# Binder design against a Flavobacteriaceae RelE/ParE family toxin

A phenylalanine with glutamates on either side marks the binding site on this type II toxin-antitoxin system toxin from Flavobacteriaceae. The site mixes acidic and hydrophobic side chains across helices, a loop and a strand. The binder is a helical minibinder of 93 residues.

Target sequence: MKNLVFTQEALFDVEEIVFWYENQRLGLSFDFELCLEAQLEYLLKNPNSFQLKYKNVKIIFLKRFPYGLHYIVEKNQIYVIGVFHTSKSPKNWNERIKSSK

Starting binder sequence: DYVEAFIEFAERSLEVFEKVFEERKRQGQLTEEFLEKFAERINRSIDRLARRVANAARAGELSSDEYRQAITILRAMEALADEVREAEEELRQ

A model of the two together, with the target as the first chain:
Amino acid sequence: MKNLVFTQEALFDVEEIVFWYENQRLGLSFDFELCLEAQLEYLLKNPNSFQLKYKNVKIIFLKRFPYGLHYIVEKNQIYVIGVFHTSKSPKNWNERIKSSK
Amino acid sequence: DYVEAFIEFAERSLEVFEKVFEERKRQGQLTEEFLEKFAERINRSIDRLARRVANAARAGELSSDEYRQAITILRAMEALADEVREAEEELRQ
Repeated sequence: MKNLVFTQEALFDVEEIVFWYENQRLGLSFDFELCLEAQLEYLLKNPNSFQLKYKNVKIIFLKRFPYGLHYIVEKNQIYVIGVFHTSKSPKNWNERIKSSK
Repeated sequence: DYVEAFIEFAERSLEVFEKVFEERKRQGQLTEEFLEKFAERINRSIDRLARRVANAARAGELSSDEYRQAITILRAMEALADEVREAEEELRQ
């Protein structure tokens, strides 16, 4: 049975996104959180059903919001290492891998 | 199972709520529309966290430390929601 944990950097990503949407339109951040939660439940049931892969990092995308969940699957754990806007470049993805350990 | 991550997520959302409220207060932008919608937003997070904690507790998947952390967050969210409602009522006077 796998547990899912967020790295501190990934938690910060979520905090910044929620803050952004709260400043755009009241209540929109809640829709983002529900969408995130739904994708986390899917990820727990389907950890290897990814849409993209780079090195040992797998990516699945949120519905309705332009963000991807970047995660690593290990024996007993799934690590979400980043929640990145879809416009973010692969160079930025690689930087997160180096700092997430 | 992700109850620990969910509790941490809830804590980060609380920090966002506190930051947003303080910024709007500092800027003199606590409008009636904002306060009403913001209280609803906080209450939805309270309900969601409370349900997740109750479900995890029933399943035996919630440690004592996780329970204490979640209750602390819930109480802080409830206190903030109360403060927001009080500010809303003052505007209506």

All structures and effects reported here come from computational prediction, not measurement. Each variant is built on the incumbent, the best design so far, and compared with it. Target residues are always labelled as such, and all others are the binder's.

## Helix 2 and the end of helix 1

F34I/R41D changes two helix 2 residues. F34 rests on target L26, while R41 forms salt bridges with target E22 and E33, hydrogen bonds to target S29 and lies against target F30. With both changes in place, predicted binding falls, and the starting design stays. No reliable bound arrangement emerges. Reversing a charge between two glutamates may be more than this version of the interface can absorb, though neither change is tested alone.

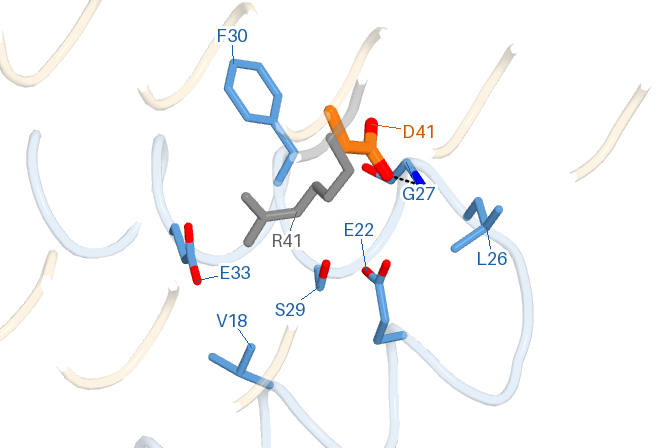
R41D near target E22, S29, F30 and E33, with the old side chain gray, the new one orange and target residues blue. These views use one predicted model apiece and draw its polar contacts as dashes; the discussion ignores those that don't recur across predictions.

E8Q/V20L alters helix 1, where E8 contacts target L11 and V20 contacts target F19. Following these changes, the modelled complex is much more stable, and the variant becomes the incumbent. Q8 keeps its contact, L20 grazes target E22, N23 and L26, and F38 now meets target L26. Shedding a negative charge near an acidic surface and lengthening a hydrophobic side chain could both help.

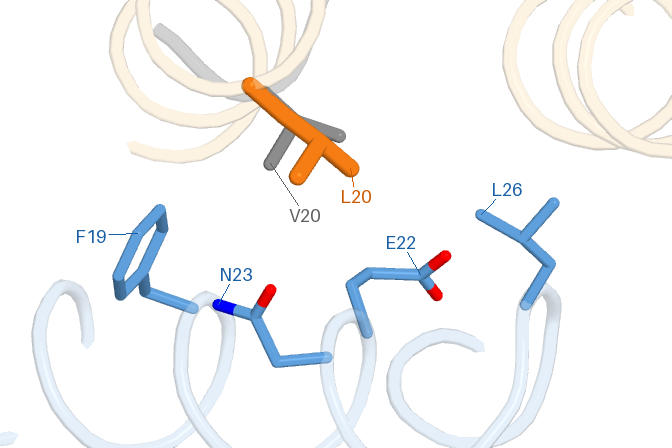
V20L with target F19, E22, N23 and L26.

## The N-terminus and the hydrophobic face

D1L/Y2V/E23I replaces D1, whose backbone hydrogen bonds to that of target K2 and L4; Y2, which lies against target E41 and L44; and E23, which skims target F19. This variant is expected to bind much less tightly than the incumbent. I23 settles against target F19, but L1 and V2 make only glancing contacts. The loosened N-terminus probably costs more than the new packing returns.

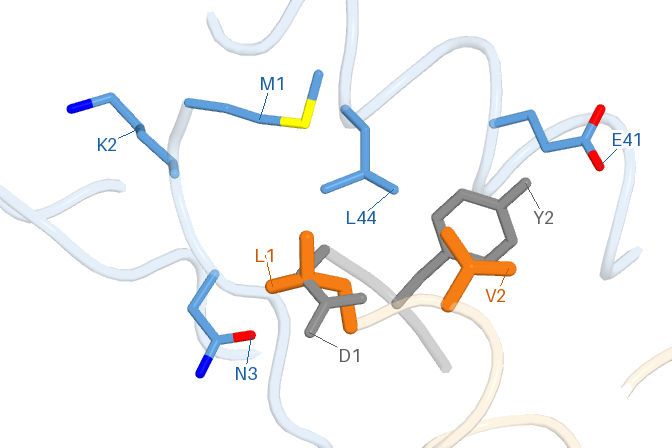
D1L/Y2V with target K2, N3, E41 and L44.

D1I/R12G/R48D changes D1 along with two arginines. R12 pairs with target E15, and R48 pairs with target E37 while touching target F30 and L34. Predicted binding drops sharply, and the placement of the binder is uncertain. Neither replacement can keep those salt bridges, and glycine may also weaken helix 1.

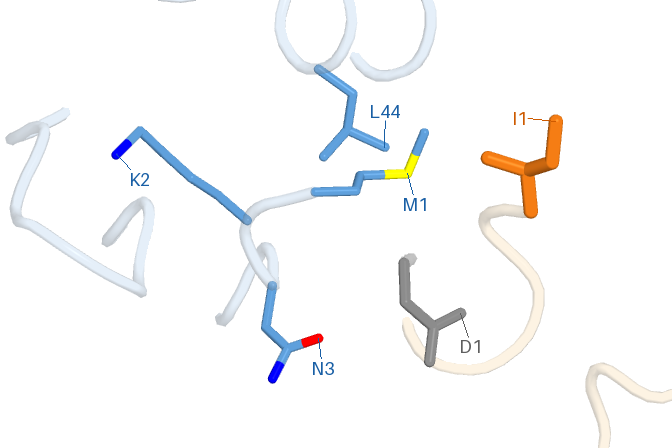
D1I laid onto the earlier design's pose, near target M1, K2, N3 and L44.

D1F/F9A alters the same terminal residue and F9, whose ring sits among target F6, L11, V14, L36 and L40. The modelled complex is much less stable, with no dependable binding geometry. Alanine would leave that hydrophobic pocket largely empty, a likely cause, although D1F may contribute.

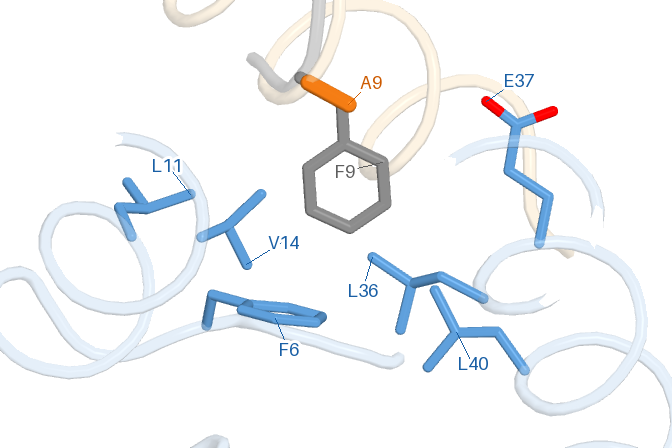
F9A laid onto the earlier design's pose, among target F6, L11, V14, L36 and L40.

A5E/K37Q/F38L changes A5, in light contact with target L4 and F6, and two residues that rest on target L26. The variant should bind far less tightly, according to a prediction that cannot place it with confidence. Glutamate is plausibly a poor neighbour for the hydrophobic strand residues, and the other changes may reduce cover over target L26.

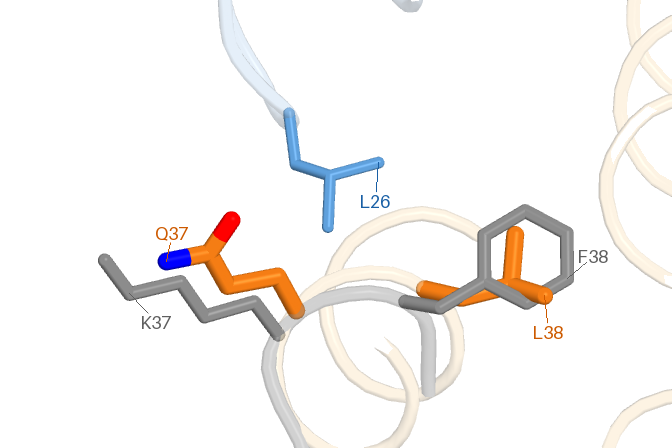
K37Q/F38L laid onto the earlier design's pose, beside target L26.

## The arginines of helix 2

F6L/R44G replaces F6, which lies against target E37, and R44, which lies against target F30. With these in place, computed binding falls steeply. L6 keeps its contact, but G44 hardly reaches target F30. R48 gains a salt bridge to target E33, while R52 loses one to target E41. The missing arginine side chain and a more flexible helix are plausible causes.

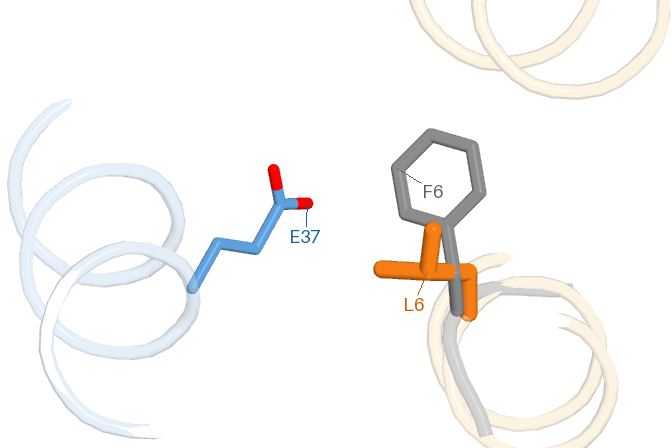
F6L beside target E37.

A5F/L20Y/R41M changes the light contacts of A5 and L20, along with R41 and its polar links to target E22, S29 and E33. The predicted complex is much less stable and has no well-defined arrangement. Methionine offers neither charge nor strong hydrogen bonding, and the two new rings may crowd helix 1.

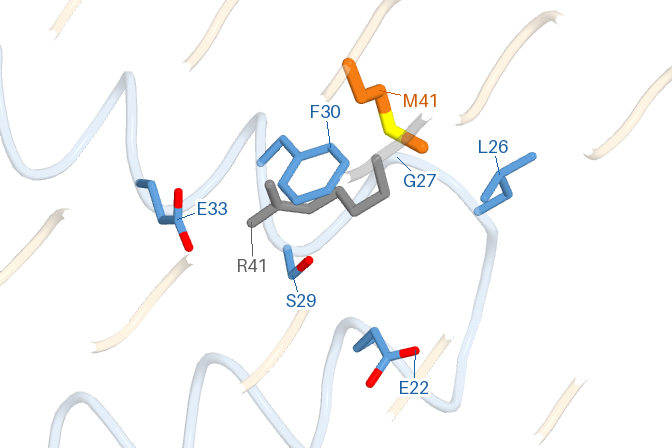
R41M with target E22, G27, S29, F30 and E33.

A5S/R41Q/R48L again changes A5 near the target strand, and replaces the arginines that pair with target E22, E33 and E37. This variant is expected to bind much more weakly, and its position is unresolved. Removing two positive charges from an acidic face is a reasonable explanation.

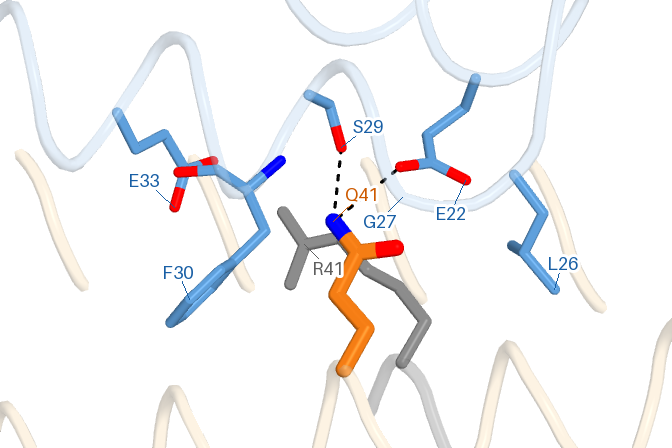
R41Q with target E22, G27, S29, F30 and E33.

R41K/R48M changes only those two arginines, both of which also touch target F30. Predicted binding falls a long way, again without a trustworthy structure. Keeping a positive charge at 41 is not enough here. The cost may lie in losing the salt bridge from R48, in lysine's different hydrogen-bonding geometry, or in both.

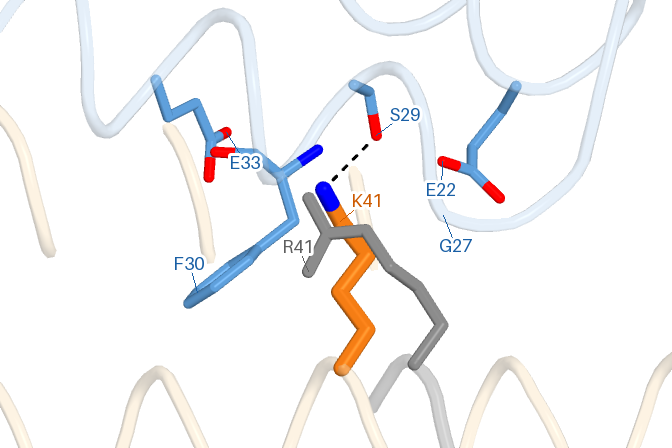
R41K with target E22, G27, S29, F30 and E33.

## Around target F19 and L26

V16A/D65E shortens V16, which contacts target E15, V18 and F19, and alters D65 in helix 3, which has no consistent target contact. Following these changes, the modelled complex is more stable, and the variant takes over as incumbent. A16 still meets target V18 and F19, while binder E15 now lies against target E15. A smaller residue may let the helix sit closer, but an indirect effect of D65E cannot be excluded.

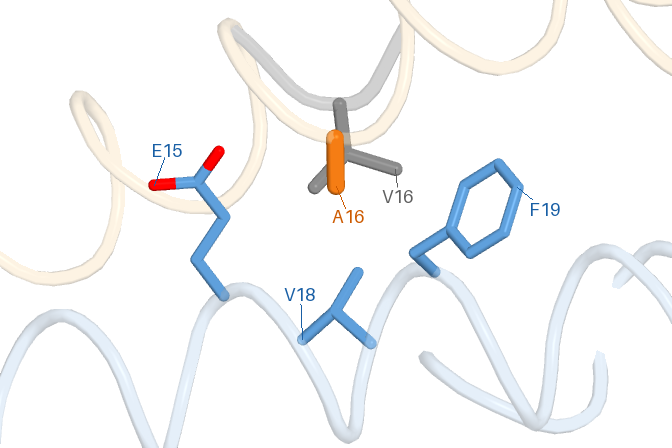
V16A with target E15, V18 and F19.

F34V/K37I puts branched side chains in place of two residues resting on target L26. The variant should bind far less tightly, and the prediction leaves its placement in doubt. Both replacements are shorter and less suited to a helix, which may disturb this edge of the interface.

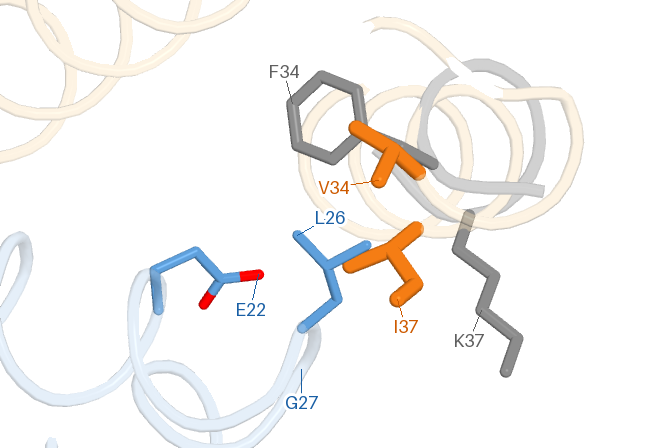
F34V/K37I laid onto the earlier design's pose, near target E22, L26 and G27.

F6W/E15R/A16R enlarges F6 beside target E37, binder E15 beside target E15, and A16 against target V18 and F19. Computed binding falls sharply, with no convincing bound structure. Arginine at 15 removes a like-charge pairing, so the trouble more likely comes from bulk at 16 or 6.

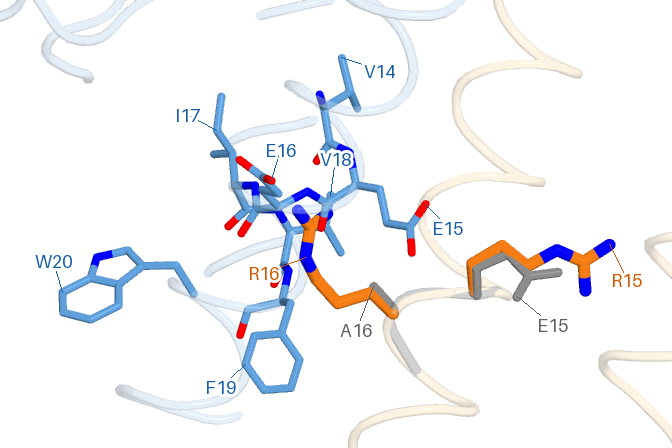
E15R/A16R laid onto the earlier design's pose, near target E15, V18 and F19.

D1S/F34V changes D1, now hydrogen bonded through its backbone to target K2, N3 and L4, and F34 on target L26. The predicted complex is less stable. V34 keeps its contact, whereas S1 only brushes target N3 and L4, pointing to the lost hydrogen bonds as a possible cost. The milder decline also casts suspicion on K37I in the earlier F34V/K37I variant.

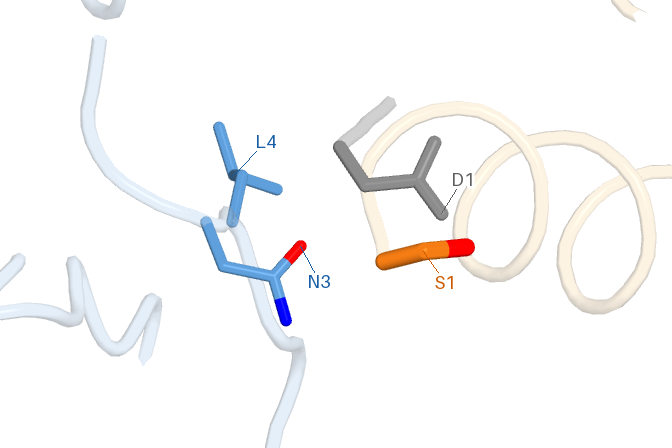
D1S beside target N3 and L4.

E15R/A16Y returns to the residues facing target E15, V18 and F19. This variant is expected to bind much less tightly, and it cannot be positioned reliably. Both large replacements for A16 fare badly, suggesting a tight space, although each comes with E15R.

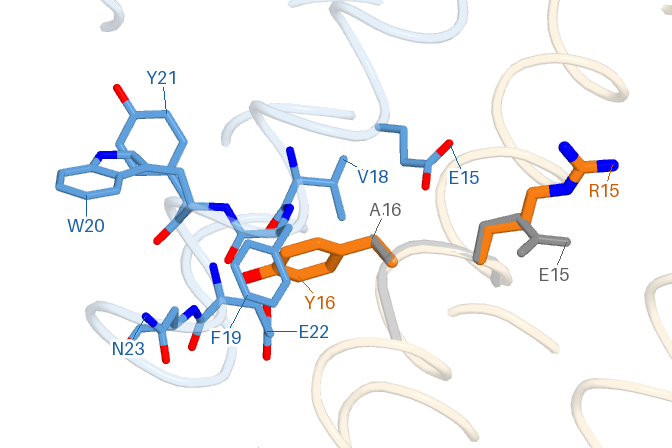
E15R/A16Y laid onto the earlier design's pose, near target E15, V18, F19 and E22.

## The target's glutamates and F30

E15K/K19R/R41D changes binder E15, close to target E15; K19, against target F19; and R41, paired with target E22 and E33. With these in place, predicted binding rises, and the variant becomes the incumbent. K15 removes the like-charge pairing, and R19 forms salt bridges with target E15 and E16. D41 sits near the like charge of target E22, but hydrogen bonds to the backbone of target G27 and touches target F30, as F17 and S45 now do too. R41D also appears in the first variant, so its effect may depend on context, or the helix 1 gains may outweigh its cost.

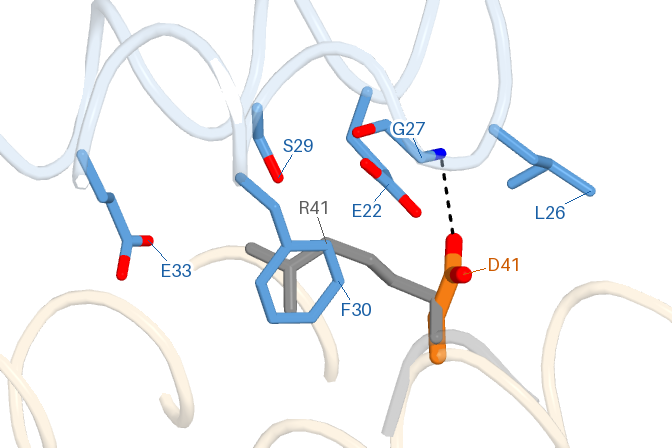
R41D with target E22, G27, S29, F30 and E33.

A5V/S13T/F34I changes A5, which skims target L4; S13, which hydrogen bonds to target E33; and F34, on target L26. The modelled complex is more stable, and all three changes are carried forward. V5 nestles against target L4 and F6, T13 keeps the hydrogen bond, and R12 regains one to target Q8. I34 only grazes target L26. Better filling beside the strand is a plausible source of the gain, and a ring at 34 appears dispensable here.

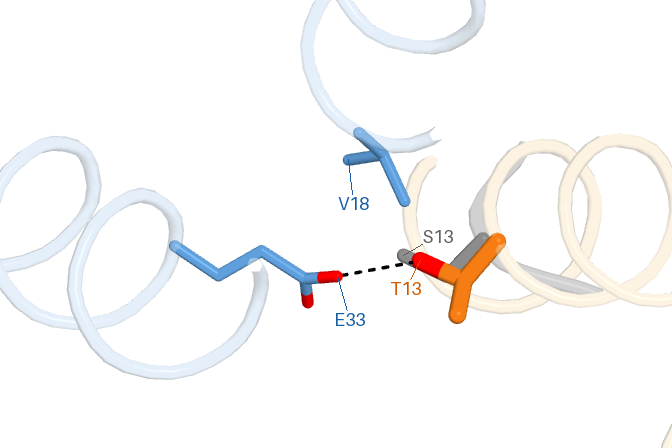
S13T with target V18 and E33.

F17H/L20V/E23R replaces F17, against target E22 and F30; L20, against target F19, E22 and N23; and E23, lightly touching target F19. The variant is predicted to bind far less tightly. H17 hydrogen bonds to target E33 and keeps target F30, V20 loses target N23, and R23 makes only faint contacts. At the other end, Y2 loses target L4 and E41 and F9 loses target F6, suggesting that smaller side chains at 17 and 20 shift the whole helix.

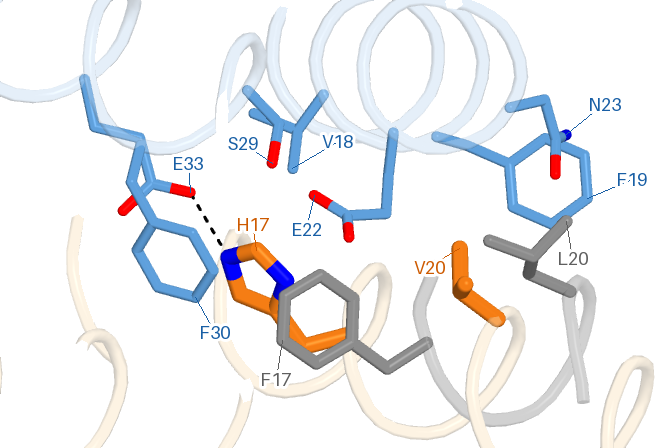
F17H/L20V with target V18, F19, E22, N23, F30 and E33.

## The resulting interface

The best design carries A5V/E8Q/S13T/E15K/V16A/K19R/V20L/F34I/R41D/D65E. It is predicted to bind much more tightly than the start, with a confidently modelled interface.

Final binder sequence: DYVEVFIQFAERTLKAFERLFEERKRQGQLTEEILEKFAEDINRSIDRLARRVANAARAGELSSEEYRQAITILRAMEALADEVREAEEELRQ

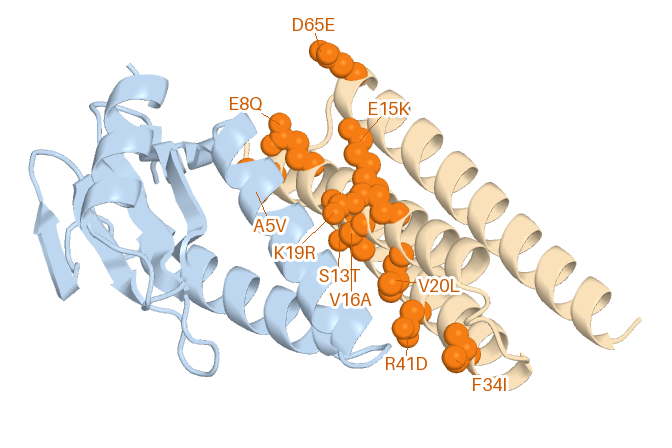
The whole final complex, with the target pale blue, the binder pale orange and side chains that differ from the start shown as orange spheres.

No change is tested alone, so preferences at single positions are inferences. The predictions favor a hydrophobic stripe along helix 1: Y2 and V5 by the target strand, a large ring at 9 in the pocket, a small residue at 16, F17 against target F30 and leucine at 20 by target F19. On helix 2, they favor keeping K37 and F38 over target L26 and the long R44 side chain over target F30.

Around that core, the predictions favor positive residues facing the glutamates: R12, K15 and R19 near target E15 and E16, and R48 and R52 near target E33 and E37. A hydroxyl at 13 suits target E33. Position 41 is the exception, accepting aspartate in the company of K15 and R19.

The changes to avoid, on these predictions, are bulk at 16, shrinking F9 or Y2, glycine in the contact helices, and replacing R48 or D1.